# Antibody variants against a nitrite reductase small subunit

The target is the small subunit of nitrite reductase (NAD(P)H) from Gammaproteobacteria.

Target sequence: MSQLTSNDGQPNWVKVADKSQLFPNTGVCALVNQQQIAIFWDQHKDQLFAVSNYCPFSKANVLSRGLIGDYQGQSMLAAPTYKQRFNLETGECFDDEHVSIAVYPIKESNGEILIAA

Starting antibody Fv, numbered sequentially along each chain: VH: EVQLVQSGAEVKKPGASVKVSCKASGYGSTGLYSHWVRQAPGQGLEWIGGIITITGNTKYRQKFQGRVTMTADTSTSTVYMELSSLRSEDTAVYYCARKRIVRYPNVTSPSFAVWGQGTLVTVSS VL: DVQVTQSPSSLSASVGDRVTITCRSSQSVLSEYGINVLSWYLHKPGKAPQLLIYEASKRESGVPDRFSGSGSGTDFTLTISSLQPEDFATYYCMQSLDDPYTFGQGTKVEIK

This is the structural model for those sequences.
Amino acid sequence: MSQLTSNDGQPNWVKVADKSQLFPNTGVCALVNQQQIAIFWDQHKDQLFAVSNYCPFSKANVLSRGLIGDYQGQSMLAAPTYKQRFNLETGECFDDEHVSIAVYPIKESNGEILIAA
Amino acid sequence: EVQLVQSGAEVKKPGASVKVSCKASGYGSTGLYSHWVRQAPGQGLEWIGGIITITGNTKYRQKFQGRVTMTADTSTSTVYMELSSLRSEDTAVYYCARKRIVRYPNVTSPSFAVWGQGTLVTVSS
Amino acid sequence: DVQVTQSPSSLSASVGDRVTITCRSSQSVLSEYGINVLSWYLHKPGKAPQLLIYEASKRESGVPDRFSGSGSGTDFTLTISSLQPEDFATYYCMQSLDDPYTFGQGTKVEIK
């Protein structure tokens, strides 16, 4: 089942927030097609990231409460509680090759935040 | 998606070294984990080792420890494998490999979905 | 090191046959996350290996559904439900739970 494209092959963008509802470097959580998605606005790079809110280490929907940072030029998310680190672009865990999180396309258009989920 | 392109074939004498490159491009070229696998003629696939591209941390199969060096240049999305003190049994096709980075849904286990085209290294007197 | 053993080493079959290849690891490849970290590859001379099955039973994108994987822990099976002419190749399983990553010795499938 494809959840990212319409019948014509285009991404199926869903509005999840207005840009004004985001805070710099602080995650917000949106519910998109019954999936909890954590949204981050990296103020310094002026970039948006969307990842699963589910942390496979704590087994809970907590990643929107994580802290973002930079690790040698790559945007990074540190999970709450145990501080495992994820690459925000690829979803890969810096600390365990066996772990990654889902990453979703995200963009701003006309003051609206859109996710293909 | 990510594509891996390797450097060309090499002919070496015993005792020499060879350095093979693997350049990543496309979505996922910033991926963290890269691996090397070889196949000698008439033999099966053999994992050599891997590298975490951003840190340079490596893990090698014991039989190659001391002869293999893997490095990464994140500015060009290129990883390298250098094998020294070459022997005739090192004649093989060398592959770089990594898992596919997908935006959604994500894969969580290290499996080799993406491979370079292979680099033939021939070691002969 | 985790030893991974395939059976058989080779086989001959006709187009349309059901083919079964087994893979046994010397230790469980079931991770702490409940995932069997075992994958299957197809390899033809002159080409890069191709991932067929990951996590023991999940088919890689673009792989025909005649390929299926099953098993858990130490014992795994690759099944080709109806062999096609393009399936002539050598097949490998690989465990990647523990270092070093290890491949089975391969199974050569020859079409009669």

Nothing here is measured: the structures are predicted, and each change's effect is inferred from how a model rates the interface.

## CDR-H3 and CDR-H1 against the target's loops

Round 1: What does heavy N106Y do in CDR-H3?

Result: It scores level with the starting design, which remains the running best. The asparagine hydrogen-bonds to the backbone of target I101 and rests against target I101 and A102. Tyrosine only grazes target S100 and A102, and heavy Y33 loses a hydrogen bond to the target F94 backbone. These contacts appear dispensable here.

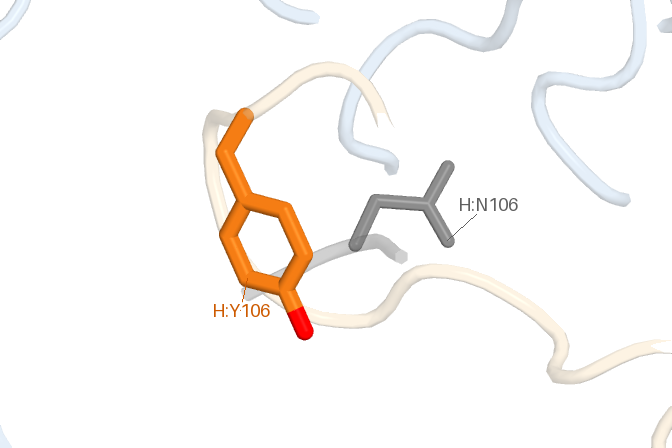
Heavy N106Y, with the old side chain (gray) overlaid on the pose of the new (orange) and no target residue (blue in other close-ups) near enough to draw. Here and below, any dashes link polar atoms that lie close in one sampled model; only those that persist from model to model count as bonds in the text.

Round 2: How does heavy P110N, further along CDR-H3, fare?

Result: Predicted binding is about the same, and the change is dropped. The proline ring lies against target E97 and H98, which asparagine hardly reaches. Heavy Y27 and Y33 also lose hydrogen bonds to the backbones of target E89 and F94, respectively, at no evident cost.

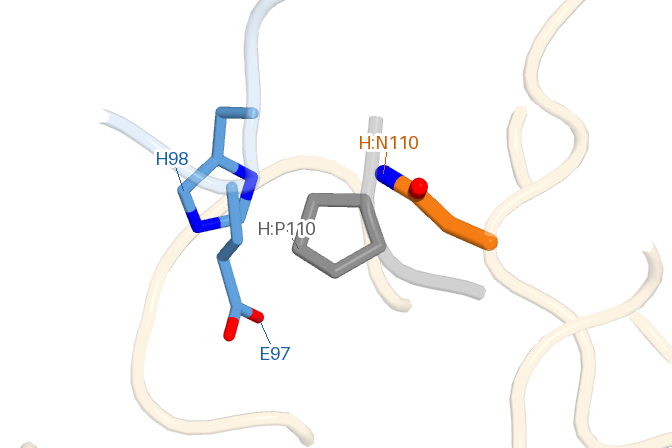
Heavy P110N with target E97 and H98.

Round 3: What about heavy L32V in CDR-H1?

Result: The variant roughly ties with the running best, so leucine stays. Both side chains sit against target N87, E92 and F94, and the backbone hydrogen bond to target E92 persists. A shorter hydrophobic residue seems sufficient, although heavy Y27 loses its bond to target E89 and heavy I54 its contact with target Q72.

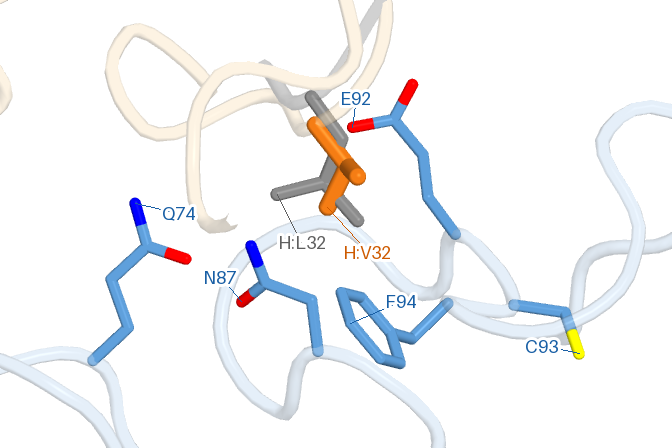
Heavy L32V among target Q74, N87, E92, C93 and F94.

Round 4: What follows from heavy P105R in CDR-H3?

Result: It is predicted to boost binding and becomes the running best. The proline has no stable contact with the target, whereas the arginine's backbone hydrogen-bonds to that of target A102. Next door, heavy Y104 gains a backbone-to-backbone bond with target V103 and contact with target P105, and heavy N106 gains a hydrogen bond to target S52.

Proline restricts backbone shape and lacks an amide hydrogen, so replacing it plausibly lets the loop pair with the target's main chain. The benefit may owe little to arginine's charge, but no other replacement tests this.

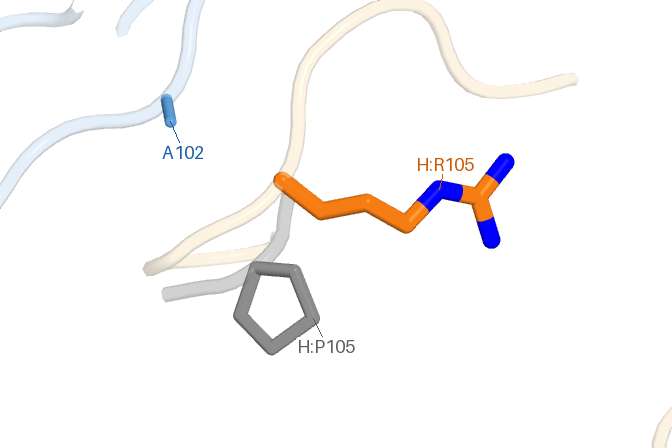
Heavy P105R beside target A102.

## The heavy loops around target E89, F94 and A102

Round 5: Does heavy Y27L in CDR-H1 make a difference?

Result: Predicted binding holds steady, and the change is not kept. Tyrosine brushes target E89 and V103, while leucine makes no lasting contact. The backbone bond to target V103 passes from heavy Y104 to heavy R103, which also bonds to the target E89 backbone, and heavy T30 and L32 lose contacts with target N87. The tyrosine ring seems peripheral.

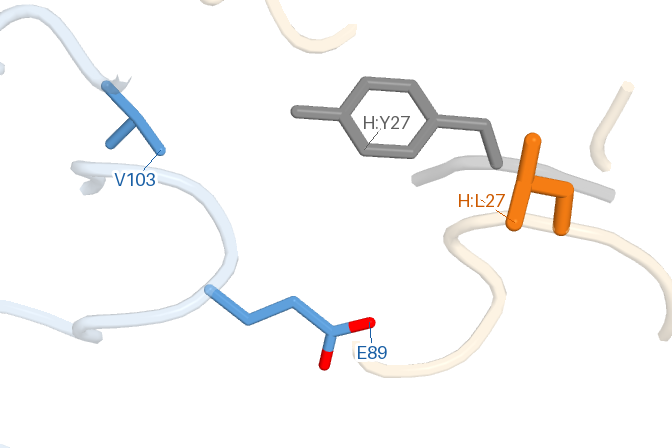
Heavy Y27L with target E89 and V103.

Round 6: How does heavy I52R in CDR-H2 compare?

Result: It scores neither above nor below the running best, which stands. Isoleucine only skims target F94, while the longer arginine hydrogen-bonds to that residue's backbone. Heavy Y104 gains contact with target A116, but heavy T30, N106 and V107 lose contacts with target N87, S52 and P56, respectively. Gains and losses may cancel.

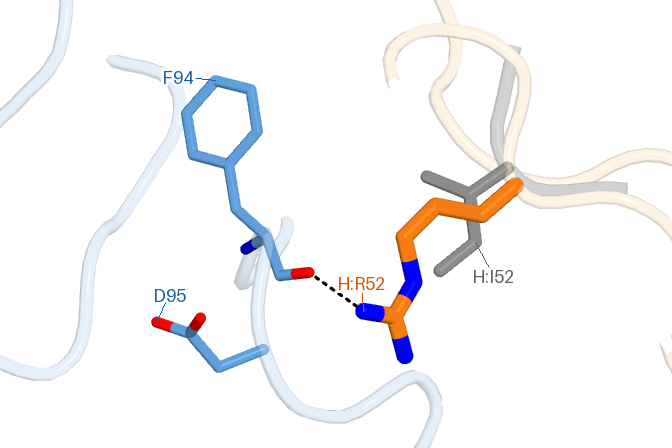
Heavy I52R near target F94 and D95.

Round 7: What happens with heavy N106H in CDR-H3?

Result: The prediction hardly moves, and asparagine is retained. Histidine preserves the hydrogen bond to target S52 and trades the one to the target A102 backbone for packing against target Y54, I101 and A102. Elsewhere, the heavy I54 backbone bonds to target Q72, and heavy L32 parts from target N87. A polar ring appears to be an even exchange.

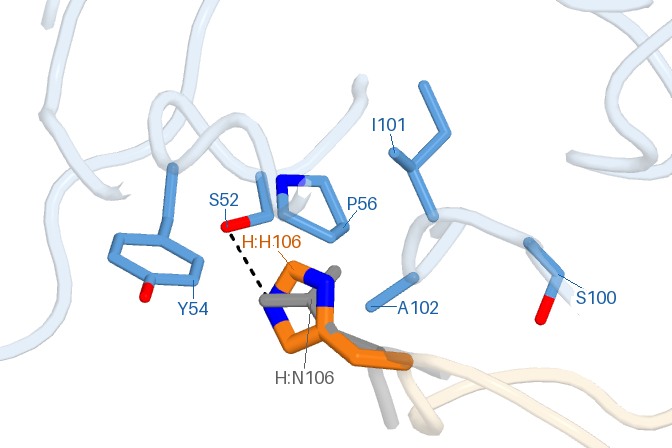
Heavy N106H with target S52, Y54, I101 and A102.

Round 8: What does heavy I52V do in CDR-H2?

Result: This variant scores above the running best and replaces it. Valine, like isoleucine, makes only glancing contact with target F94, so direct contacts do not explain the gain. Heavy Y33, however, adds a hydrogen bond to the target D96 backbone. Removing a little bulk may let that tyrosine settle against the target loop.

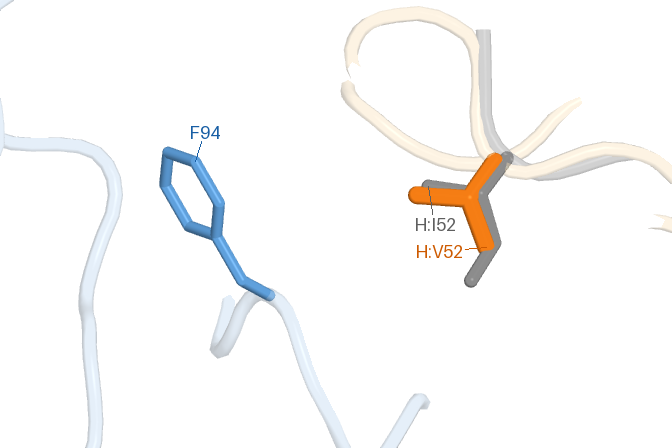
Heavy I52V beside target F94.

## Along the target loop from T90 to P105

Round 9: How does heavy Y104R in CDR-H3 fare?

Result: It is predicted to leave binding about unchanged and is set aside. The heavy-chain tyrosine lies against target Y104 and P105, whereas arginine hydrogen-bonds to the backbone of target A116. The position apparently accepts either aromatic packing or a long polar reach.

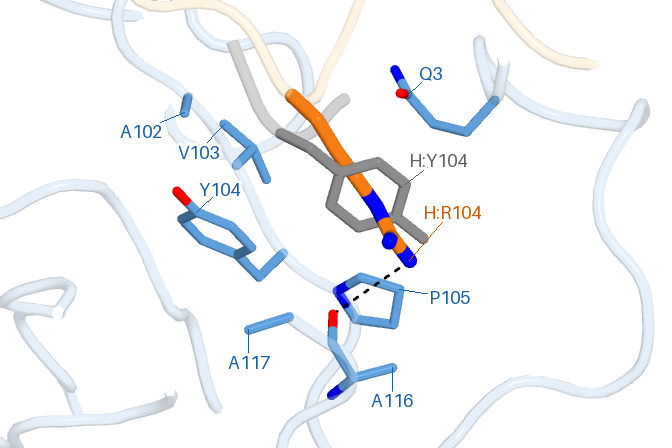
Heavy Y104R with target Y104, P105, A116 and their neighbours.

Round 10: What is the effect of heavy N106G in CDR-H3?

Result: The two designs score alike, so the running best stays. Glycine gives up the asparagine's hydrogen bonds to target S52 and A102, and its backbone bonds to target S100 instead. Since tyrosine, histidine and glycine each prove neutral, this side chain probably contributes little.

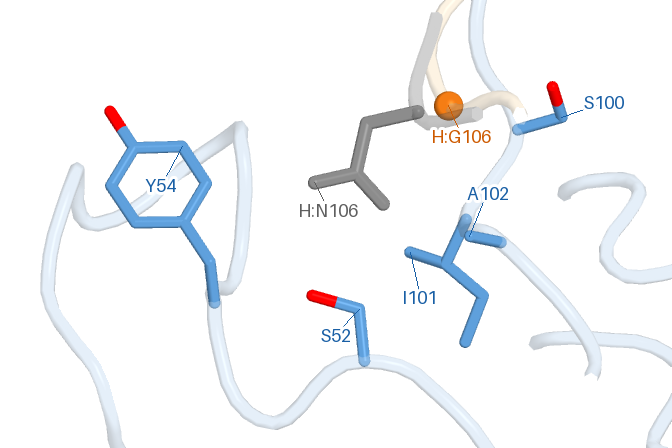
Heavy N106G with target S52, Y54, S100, I101 and A102.

Round 11: What about heavy Y33N in CDR-H1?

Result: The change is predicted to diminish binding, and tyrosine stays. Tyrosine hydrogen-bonds to the backbone of target C93, F94, D96 and E97 and leans on target E97. Asparagine keeps only that packing, and heavy T55 loses contact with target Y71. Although asparagine can form hydrogen bonds, it is probably too short to reach where the tyrosine ring places its hydroxyl.

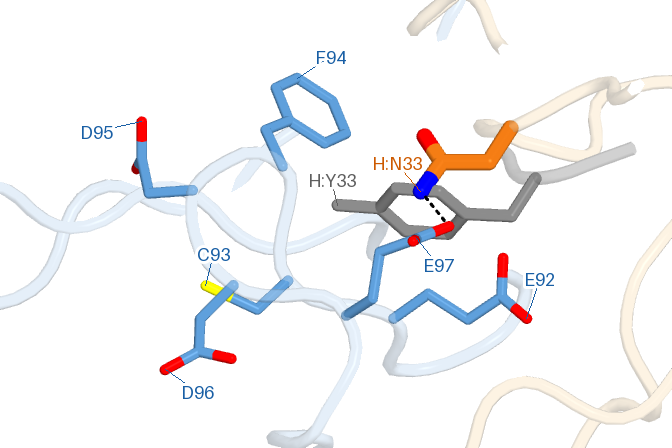
Heavy Y33N against target E92 through E97.

Round 12: What follows from heavy V102D in CDR-H3?

Result: A boost in binding is predicted, making this the running best. Valine has no persistent target contact, and aspartate only lightly touches target T90, S100 and I101. Heavy T108 now rests against target H98 and V99, and heavy Y33 against target E92. Meanwhile, heavy K99 loses its bond to the target E97 backbone, and heavy I101 leaves target E92.

The aspartate forms no salt bridge with the target. It may act by reshaping CDR-H3, but the contacts do not settle the cause.

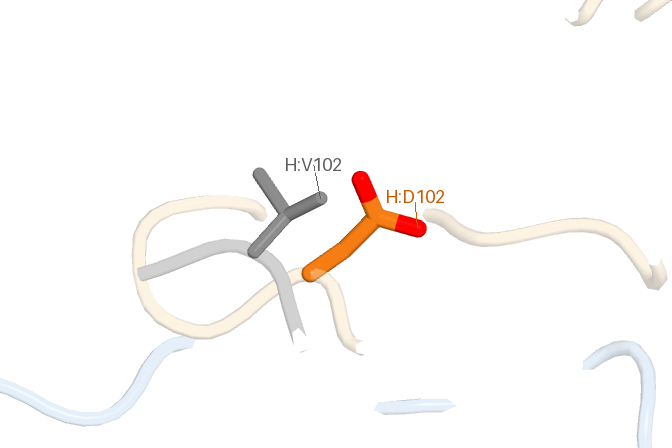
Heavy V102D, with no target residue close enough to show.

## CDR-H1 beside target N87

Round 13: How does heavy L32E compare?

Result: It scores on a par with the running best and is not carried forward. Glutamate keeps leucine's packing against target E92 and F94 and the backbone bond to target E92, while hydrogen-bonding to target N87. Its carbon stem may stand in for leucine, much as valine does.

Elsewhere, heavy K99 gains a salt bridge with target E92, and the backbones of heavy R105 and light S96 bond to target S100 and H98, respectively. Heavy T30 loses its bonds to target N87 and E89, and heavy Y33 its contact with target E92.

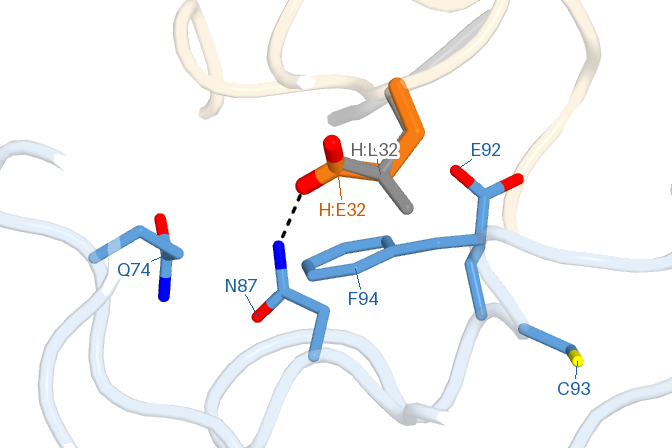
Heavy L32E among target Q74, N87, E92, C93 and F94.

Round 14: Does heavy T30Q make a difference?

Result: Predicted binding is much the same, and threonine remains. Both residues bond to target N87 through their backbone, but glutamine lacks threonine's hydrogen bond to target E89. That side-chain bond therefore looks optional.

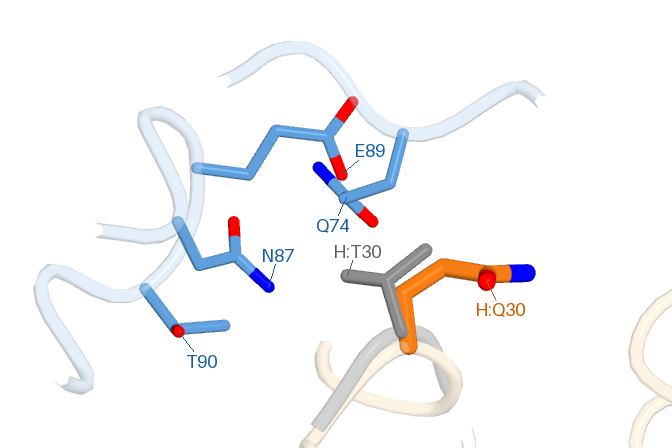
Heavy T30Q with target Q74, N87, E89 and T90.

## The whole interface

The overall best design carries heavy P105R, I52V and V102D, and it scores far above the start in predicted binding.

Its sequence: VH: EVQLVQSGAEVKKPGASVKVSCKASGYGSTGLYSHWVRQAPGQGLEWIGGIVTITGNTKYRQKFQGRVTMTADTSTSTVYMELSSLRSEDTAVYYCARKRIDRYRNVTSPSFAVWGQGTLVTVSS VL: DVQVTQSPSSLSASVGDRVTITCRSSQSVLSEYGINVLSWYLHKPGKAPQLLIYEASKRESGVPDRFSGSGSGTDFTLTISSLQPEDFATYYCMQSLDDPYTFGQGTKVEIK

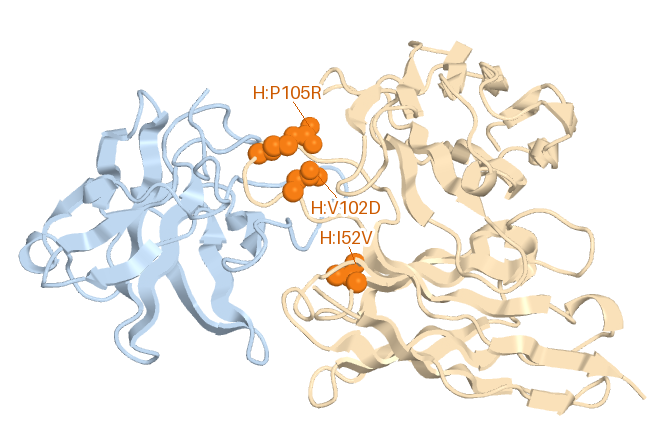
The final complex, with the target pale blue, the binder pale orange and side chains that differ from the start as orange spheres.

What does this target want from a binder?

The predictions favor a heavy chain that hydrogen-bonds to the backbone of the target's loops. The clearest side-chain preference is tyrosine at heavy 33, reaching the stretch from target C93 to E97. In CDR-H3, heavy R103 and R105 pair their backbones with target V103 and A102. Valine at heavy 52 and aspartate at heavy 102 are also favored, probably for how they position other residues.

In the confidently modelled final interface, target E97 takes a salt bridge from heavy K59 and hydrogen bonds from heavy H35 and light Y101. Hydrophobic heavy I54 sits against target Y71, Q72, Q74 and F94. These pairings make chemical sense, though no round tests them.

Heavy 27, 30, 32, 104, 106 and 110 tolerate the replacements tried, and an extra hydrogen bond alone does not ensure a predicted gain. The predictions argue against shortening heavy Y33 to asparagine, and against proline at heavy 105, where the backbone seems to need freedom to pair with the target.